The starting design was a 63-residue minibinder that laid two helices across a largely strand-built face of its target, the bacterial UPF0237 protein DRQ18_00665. All structures and outcomes described here were computed, and none was measured.

Target sequence: MGLEPTKGKKVIVTVVGKDRPGIVAAMSGKIASFNVNILEISQTILSGYFTMTMVCDLSTGNTDFSTFKQELEREGERIGVRVYVQDEEIFRYTQRI

Starting binder: SEEEARRRQEAFEKLLRMYRRNFRIMLRTDPEYAREYQREFNAIIEKFEREEEEERRRRRANQ

The binder's first helix set Phe12 and Leu15 against target Leu46, and Met18 against target Thr51. Its second helix covered target Thr14, Val16 and Tyr84 with Tyr37 and Phe41. Below, edited residues belong to the binder, and the residues they contact belong to the target.

The first design had threonine in place of Tyr33, phenylalanine in place of Tyr37 and isoleucine in place of Phe48. According to the prediction, it bound far worse than the start, which remained the running best. Phe37 kept its predecessor's contacts and Ile48 added some, but Thr33 lost the tyrosine's packing on Lys69 and hydrogen bonds to Glu73 and the Val85 backbone. That loss may have mattered, though no edit was isolated.

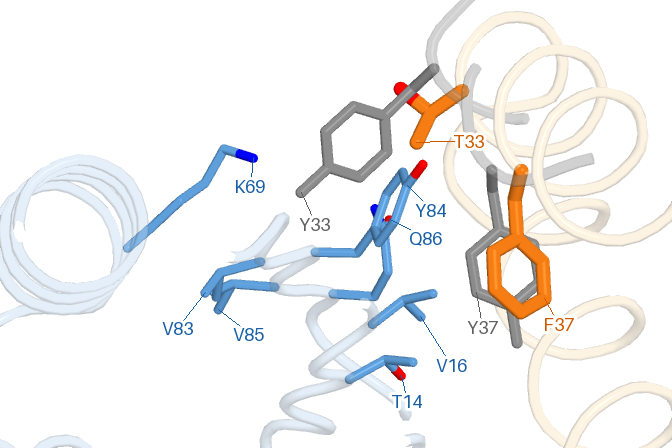
Threonine at 33 and phenylalanine at 37 near target Thr14, Lys69 and Tyr84, with old side chains gray, new ones orange and target residues blue. The close-ups each come from a single predicted structure, whose polar contacts are dashed; the text goes by what most predictions agree on, which may be fewer bonds.

The sequence containing isoleucine in place of Thr29 bound about as tightly in the model and was not kept. Both branched side chains rested on Ile90, so the hydroxyl appeared dispensable.

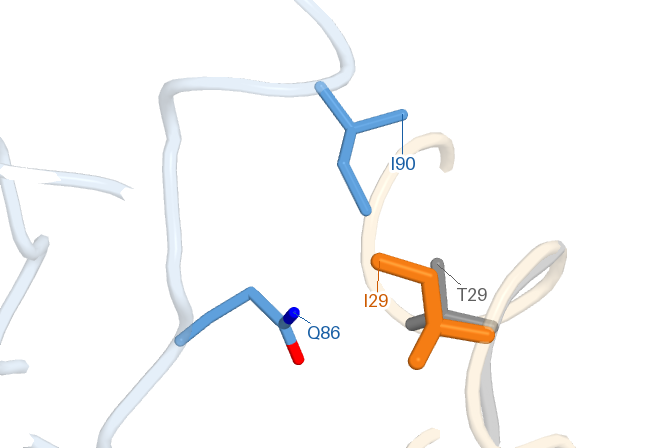
Isoleucine at 29 near target Gln86 and Ile90.

With glutamine in place of Asn22, the predicted hold tightened, and this design became the running best. Asparagine had hydrogen-bonded to Thr14, whereas glutamine packed against Ile12. Its extra methylene probably gave useful reach while preserving a polar tip.

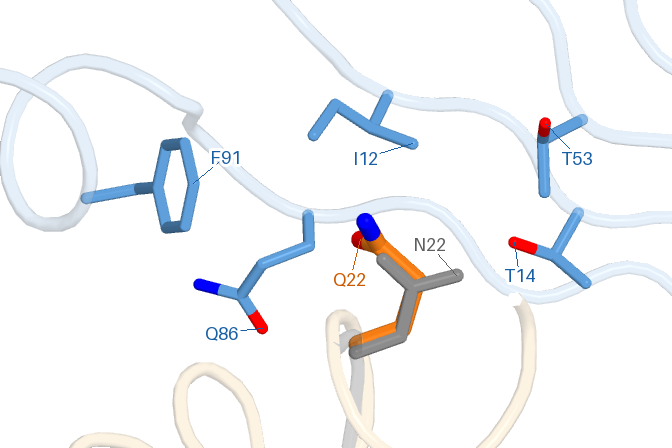
Glutamine at 22 near target Ile12, Thr14 and Thr53.

Next came asparagine in place of Gln22, methionine in place of Tyr37 and alanine in place of Glu51. Predicted binding strength was far lower than for the running best, and no reliable pose emerged. The edits undid the previous gain, removed a ring from Thr14 and Tyr84, and deleted a hydrogen-bond partner of Ser47; their effects could not be separated.

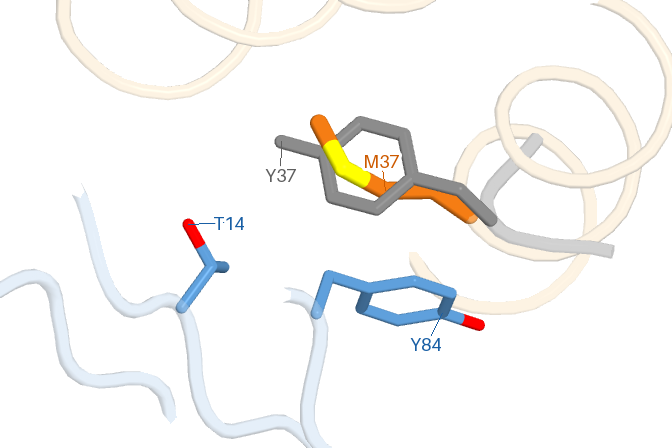
Methionine at 37 near target Thr14 and Tyr84.

Phenylalanine in place of Leu15 brought a large computed loss in affinity. The ring touched Thr44 and Thr51 as well as Leu46, but binder Glu40 lost its salt bridge to Arg82, and binder Phe41 left Thr14. The added bulk may have displaced the second helix.

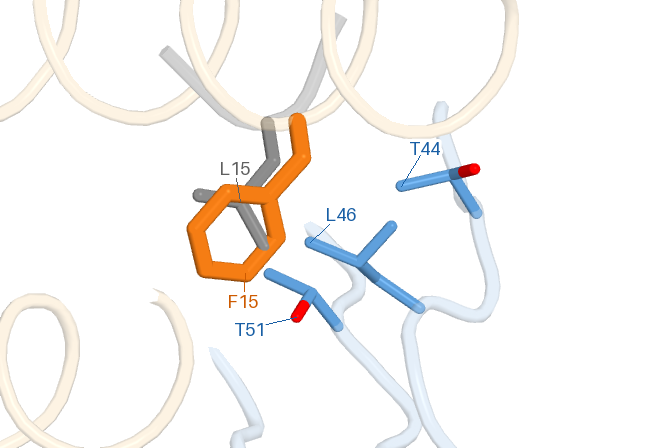
Phenylalanine at 15 near target Thr44, Leu46 and Thr51.

Bearing alanine in place of Arg24, the binder had much the same predicted strength, and the edit was left behind. Neither residue touched the target consistently, and contacts shifted elsewhere without net benefit.

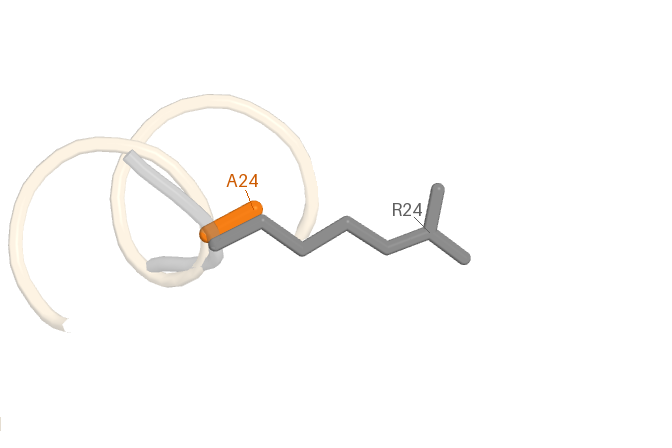
Alanine at 24, with no target residue close enough to draw.

According to the prediction, the design with arginine in place of Lys14 bound worse than the running best. Lysine had hydrogen-bonded to the Gln43 backbone and packed on Thr44, while arginine only grazed Thr44. The charge was unchanged, which suggested that lysine's slimmer tip fitted better.

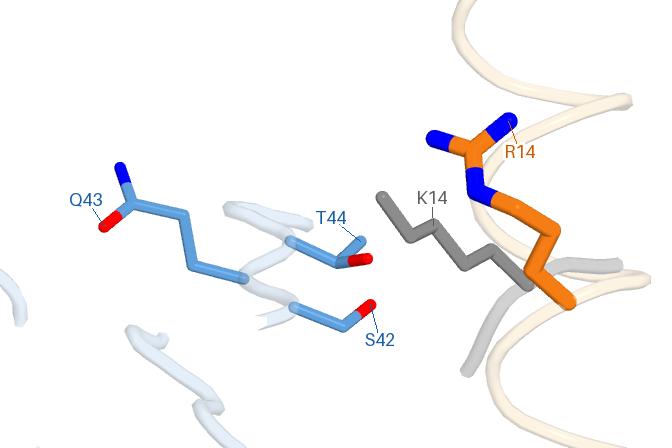
Arginine at 14 near target Ser42, Gln43 and Thr44.

The sequence containing isoleucine in place of Met18 bound more tightly in the model and became the running best, retaining Gln22. Isoleucine gave up Ser42 but kept Gln43, Thr51, Met52 and Thr53, and binder Gln22 gained a hydrogen bond to Thr14. A shorter, stiffer hydrophobic side chain may have seated the helix better on the strands.

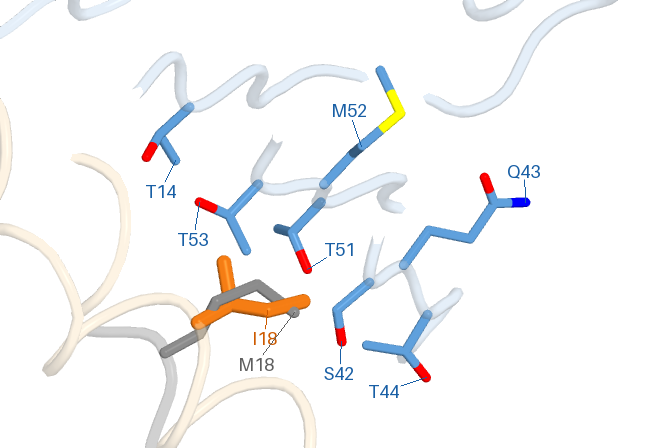
Isoleucine at 18 near target Gln43, Thr51, Met52 and Thr53.

With glutamate in place of Lys14, glutamate in place of Arg21 and leucine in place of Gln22, the predicted hold loosened greatly, leaving no trustworthy pose. Lys14 had bonded to the Gln43 backbone, Arg21 had paired with Glu88, and Gln22 had bonded to Thr14 and to backbone atoms. Two charge reversals and the loss of an amide put all of these at risk.

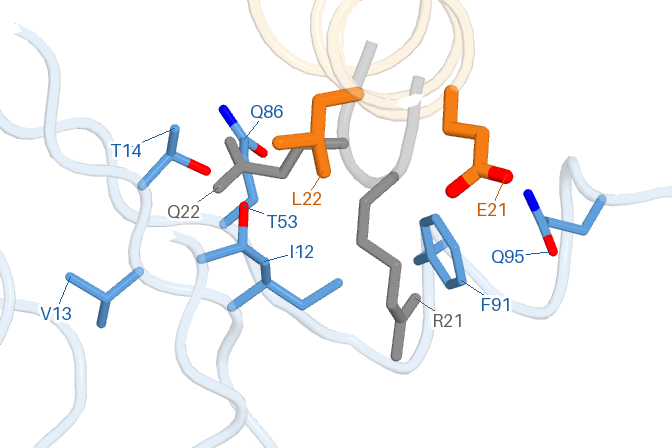
Leucine at 22 and glutamate at 21 near target Ile12, Thr14 and Phe91.

Binding strength with histidine in place of Arg21 was predicted to be far lower than for the running best. Arginine had lain against Ile12 and formed a salt bridge with Glu88, but histidine made no lasting contact. Shorter and mostly uncharged, it probably could fill neither role.

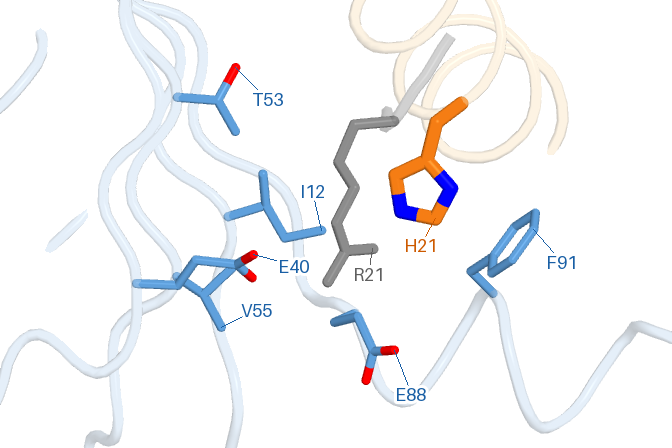
Histidine at 21 near target Ile12 and Glu88.

Phenylalanine in place of Ile25 brought no clear change in computed affinity and was not adopted. Packing moved from Gln86 and Glu88 to Glu89, apparently an even trade.

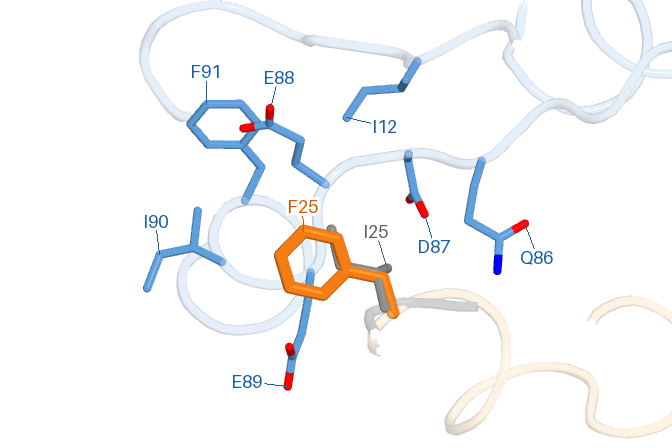
Phenylalanine at 25 near target Gln86, Glu88 and Glu89.

Bearing aspartate in place of Tyr33, phenylalanine in place of Tyr37 and methionine in place of Phe41, the binder was predicted to bind more strongly, and all three edits joined the running best. Asp33 gave up the tyrosine's contacts with Lys69, Glu73 and Val85 but formed a salt bridge with Arg82. Phe37 added Val16 to its packing on Thr14 and Tyr84, while Met41 kept only Val16, leaving Thr14 and Thr51. The new charge pair may have supplied what threonine at 33 had lacked, although the credit belonged to the combination.

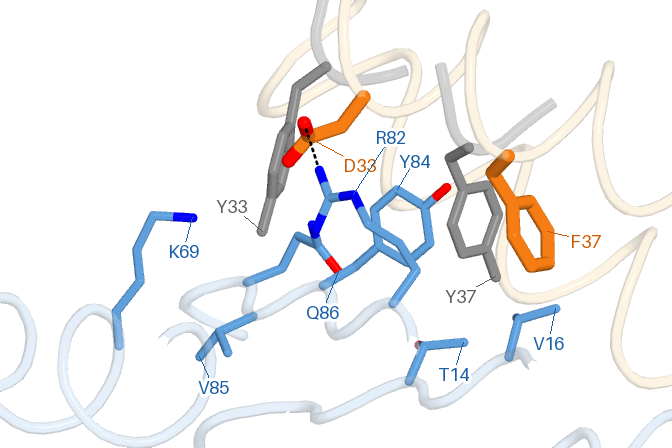
Aspartate at 33 and phenylalanine at 37 near target Val16, Arg82 and Tyr84.

Another design had leucine in place of Ala11, alanine in place of Lys14 and tyrosine in place of Leu15. According to the prediction, it bound worse than the running best. Position 11 lost its backbone hydrogen bond to Thr44, Ala14 lost the bond to Gln43, and Tyr15 no longer met Thr51. The result echoed the earlier single edits at 14 and 15 without singling out a cause.

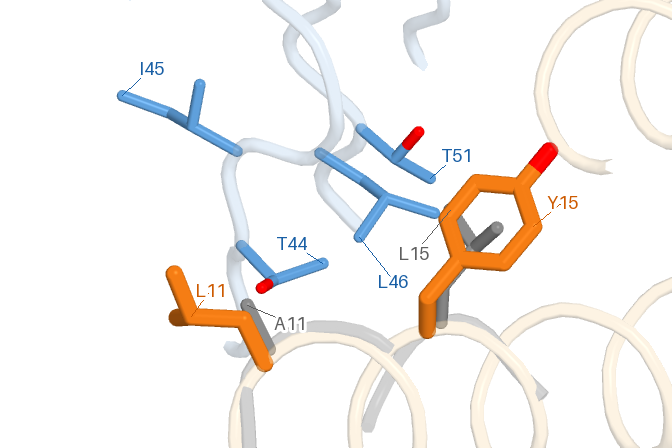
Tyrosine at 15 and leucine at 11 near target Thr44, Ile45 and Leu46.

The sequence containing tyrosine in place of Phe23 bound with essentially unchanged tightness in the model and was set aside. Neither ring engaged the target steadily.

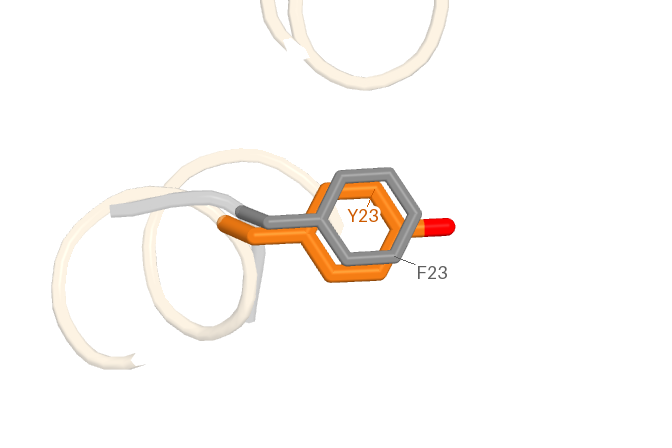
Tyrosine at 23, with no target residue close enough to draw.

With arginine in place of Gln22, arginine in place of Ile25 and methionine in place of Lys47, the predicted hold loosened sharply, and the pose became uncertain. Gln22 had bonded to Thr14, Ile25 had packed on Gln86 and Phe91, and Lys47 had bonded to the Ser47 backbone. Two long, charged side chains may have been hard to accommodate, but methionine also lacked lysine's hydrogen-bonding tip.

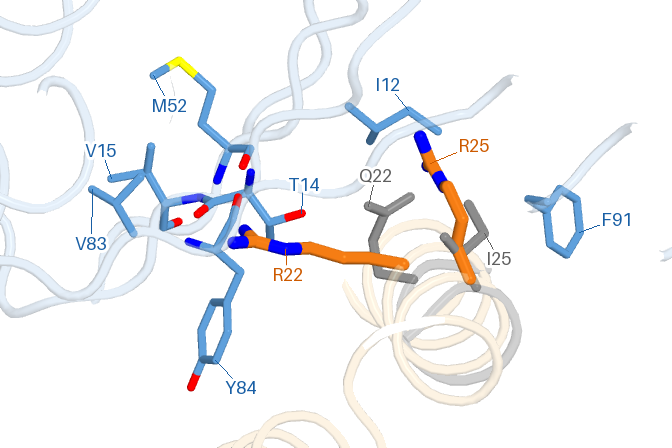
Arginines at 22 and 25, laid onto the earlier design's pose, near target Ile12, Thr14 and Phe91.

Predicted binding strength with asparagine in place of Met41 was far lower than for the running best, with no dependable pose. Methionine, like phenylalanine before it, had covered Val16. A short polar amide was probably a poor partner for that hydrophobic surface.

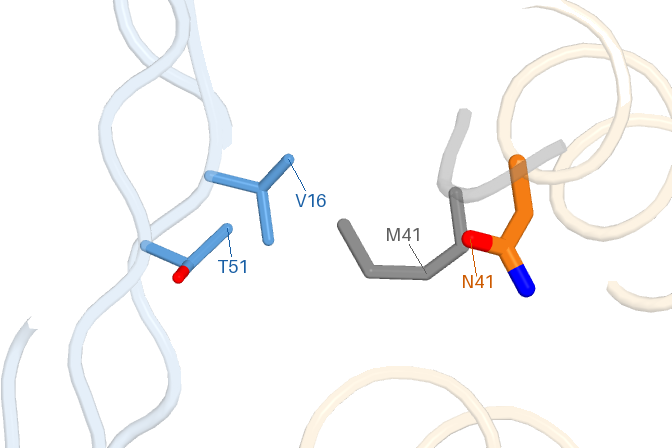
Asparagine at 41 near target Val16 and Thr51.

Leucine in place of Met26 brought a computed loss in affinity. It kept Tyr84 and Gln86 but missed Thr14, which binder Phe37 also ceased to touch. Methionine's longer, unbranched chain seemed better able to span these strands.

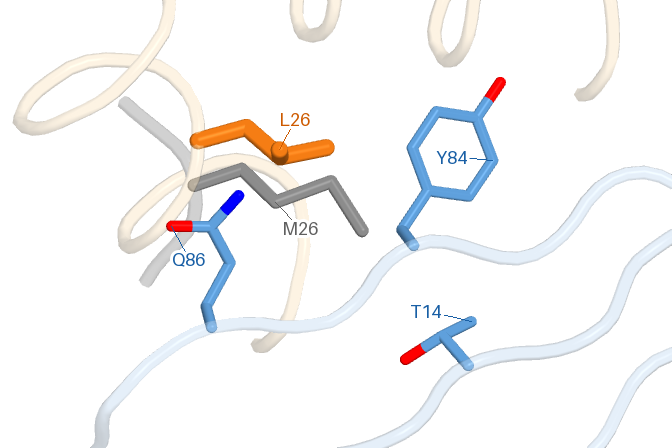
Leucine at 26 near target Thr14, Tyr84 and Gln86.

Bearing leucine in place of Phe37, the binder was predicted to bind less strongly. Leucine stayed against Tyr84 but lost Thr14 and Val16, suggesting that a broad ring covered this patch better.

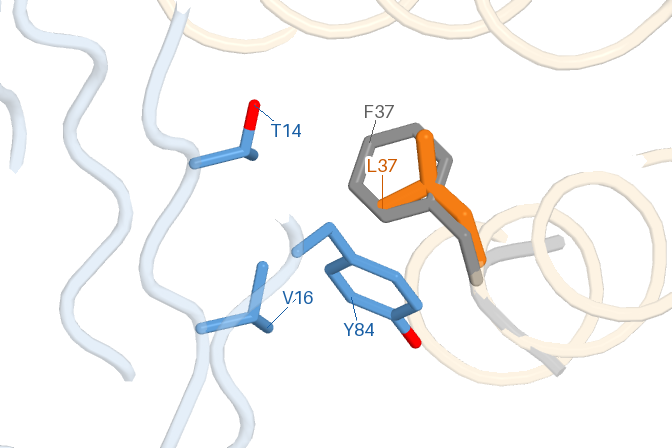
Leucine at 37 near target Thr14, Val16 and Tyr84.

The best design overall therefore carried Ile18, Gln22, Asp33, Phe37 and Met41. It was predicted to bind far better than the start, with a confidently modelled interface.

Final binder: SEEEARRRQEAFEKLLRIYRRQFRIMLRTDPEDAREFQREMNAIIEKFEREEEEERRRRRANQ

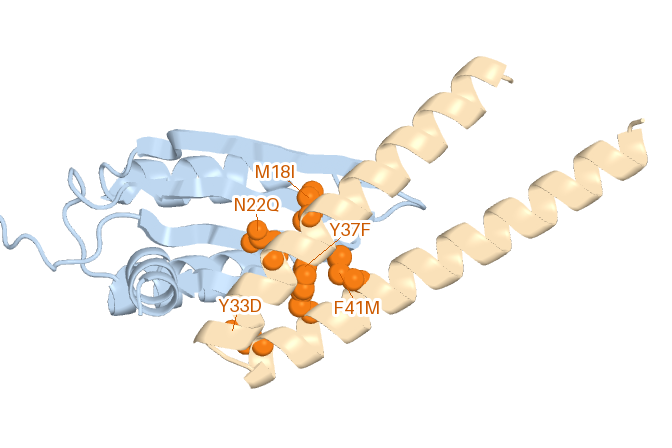
The final complex, with the target pale blue, the binder pale orange and side chains that differ from the start as orange spheres.

For this target, the predictions favored well-fitted hydrophobic side chains across the strands. On the binder, these were leucine at 15 against Leu46, isoleucine at 18 against Thr51, methionine at 26 and an aromatic ring at 37 over Thr14 and Tyr84, and a hydrophobic residue at 41 on Val16. Polar groups complemented them: lysine at 14 for the Gln43 backbone, arginine at 21 near Glu88, glutamine at 22 for Thr14 and, alongside Phe37 and Met41, aspartate at 33 for Arg82. Binder positions 23, 24, 25 and 29 tolerated the single edits tried. The predictions disfavored rings at 15, arginine at 14, histidine at 21, leucine at 26 or 37, and a small polar residue at 41.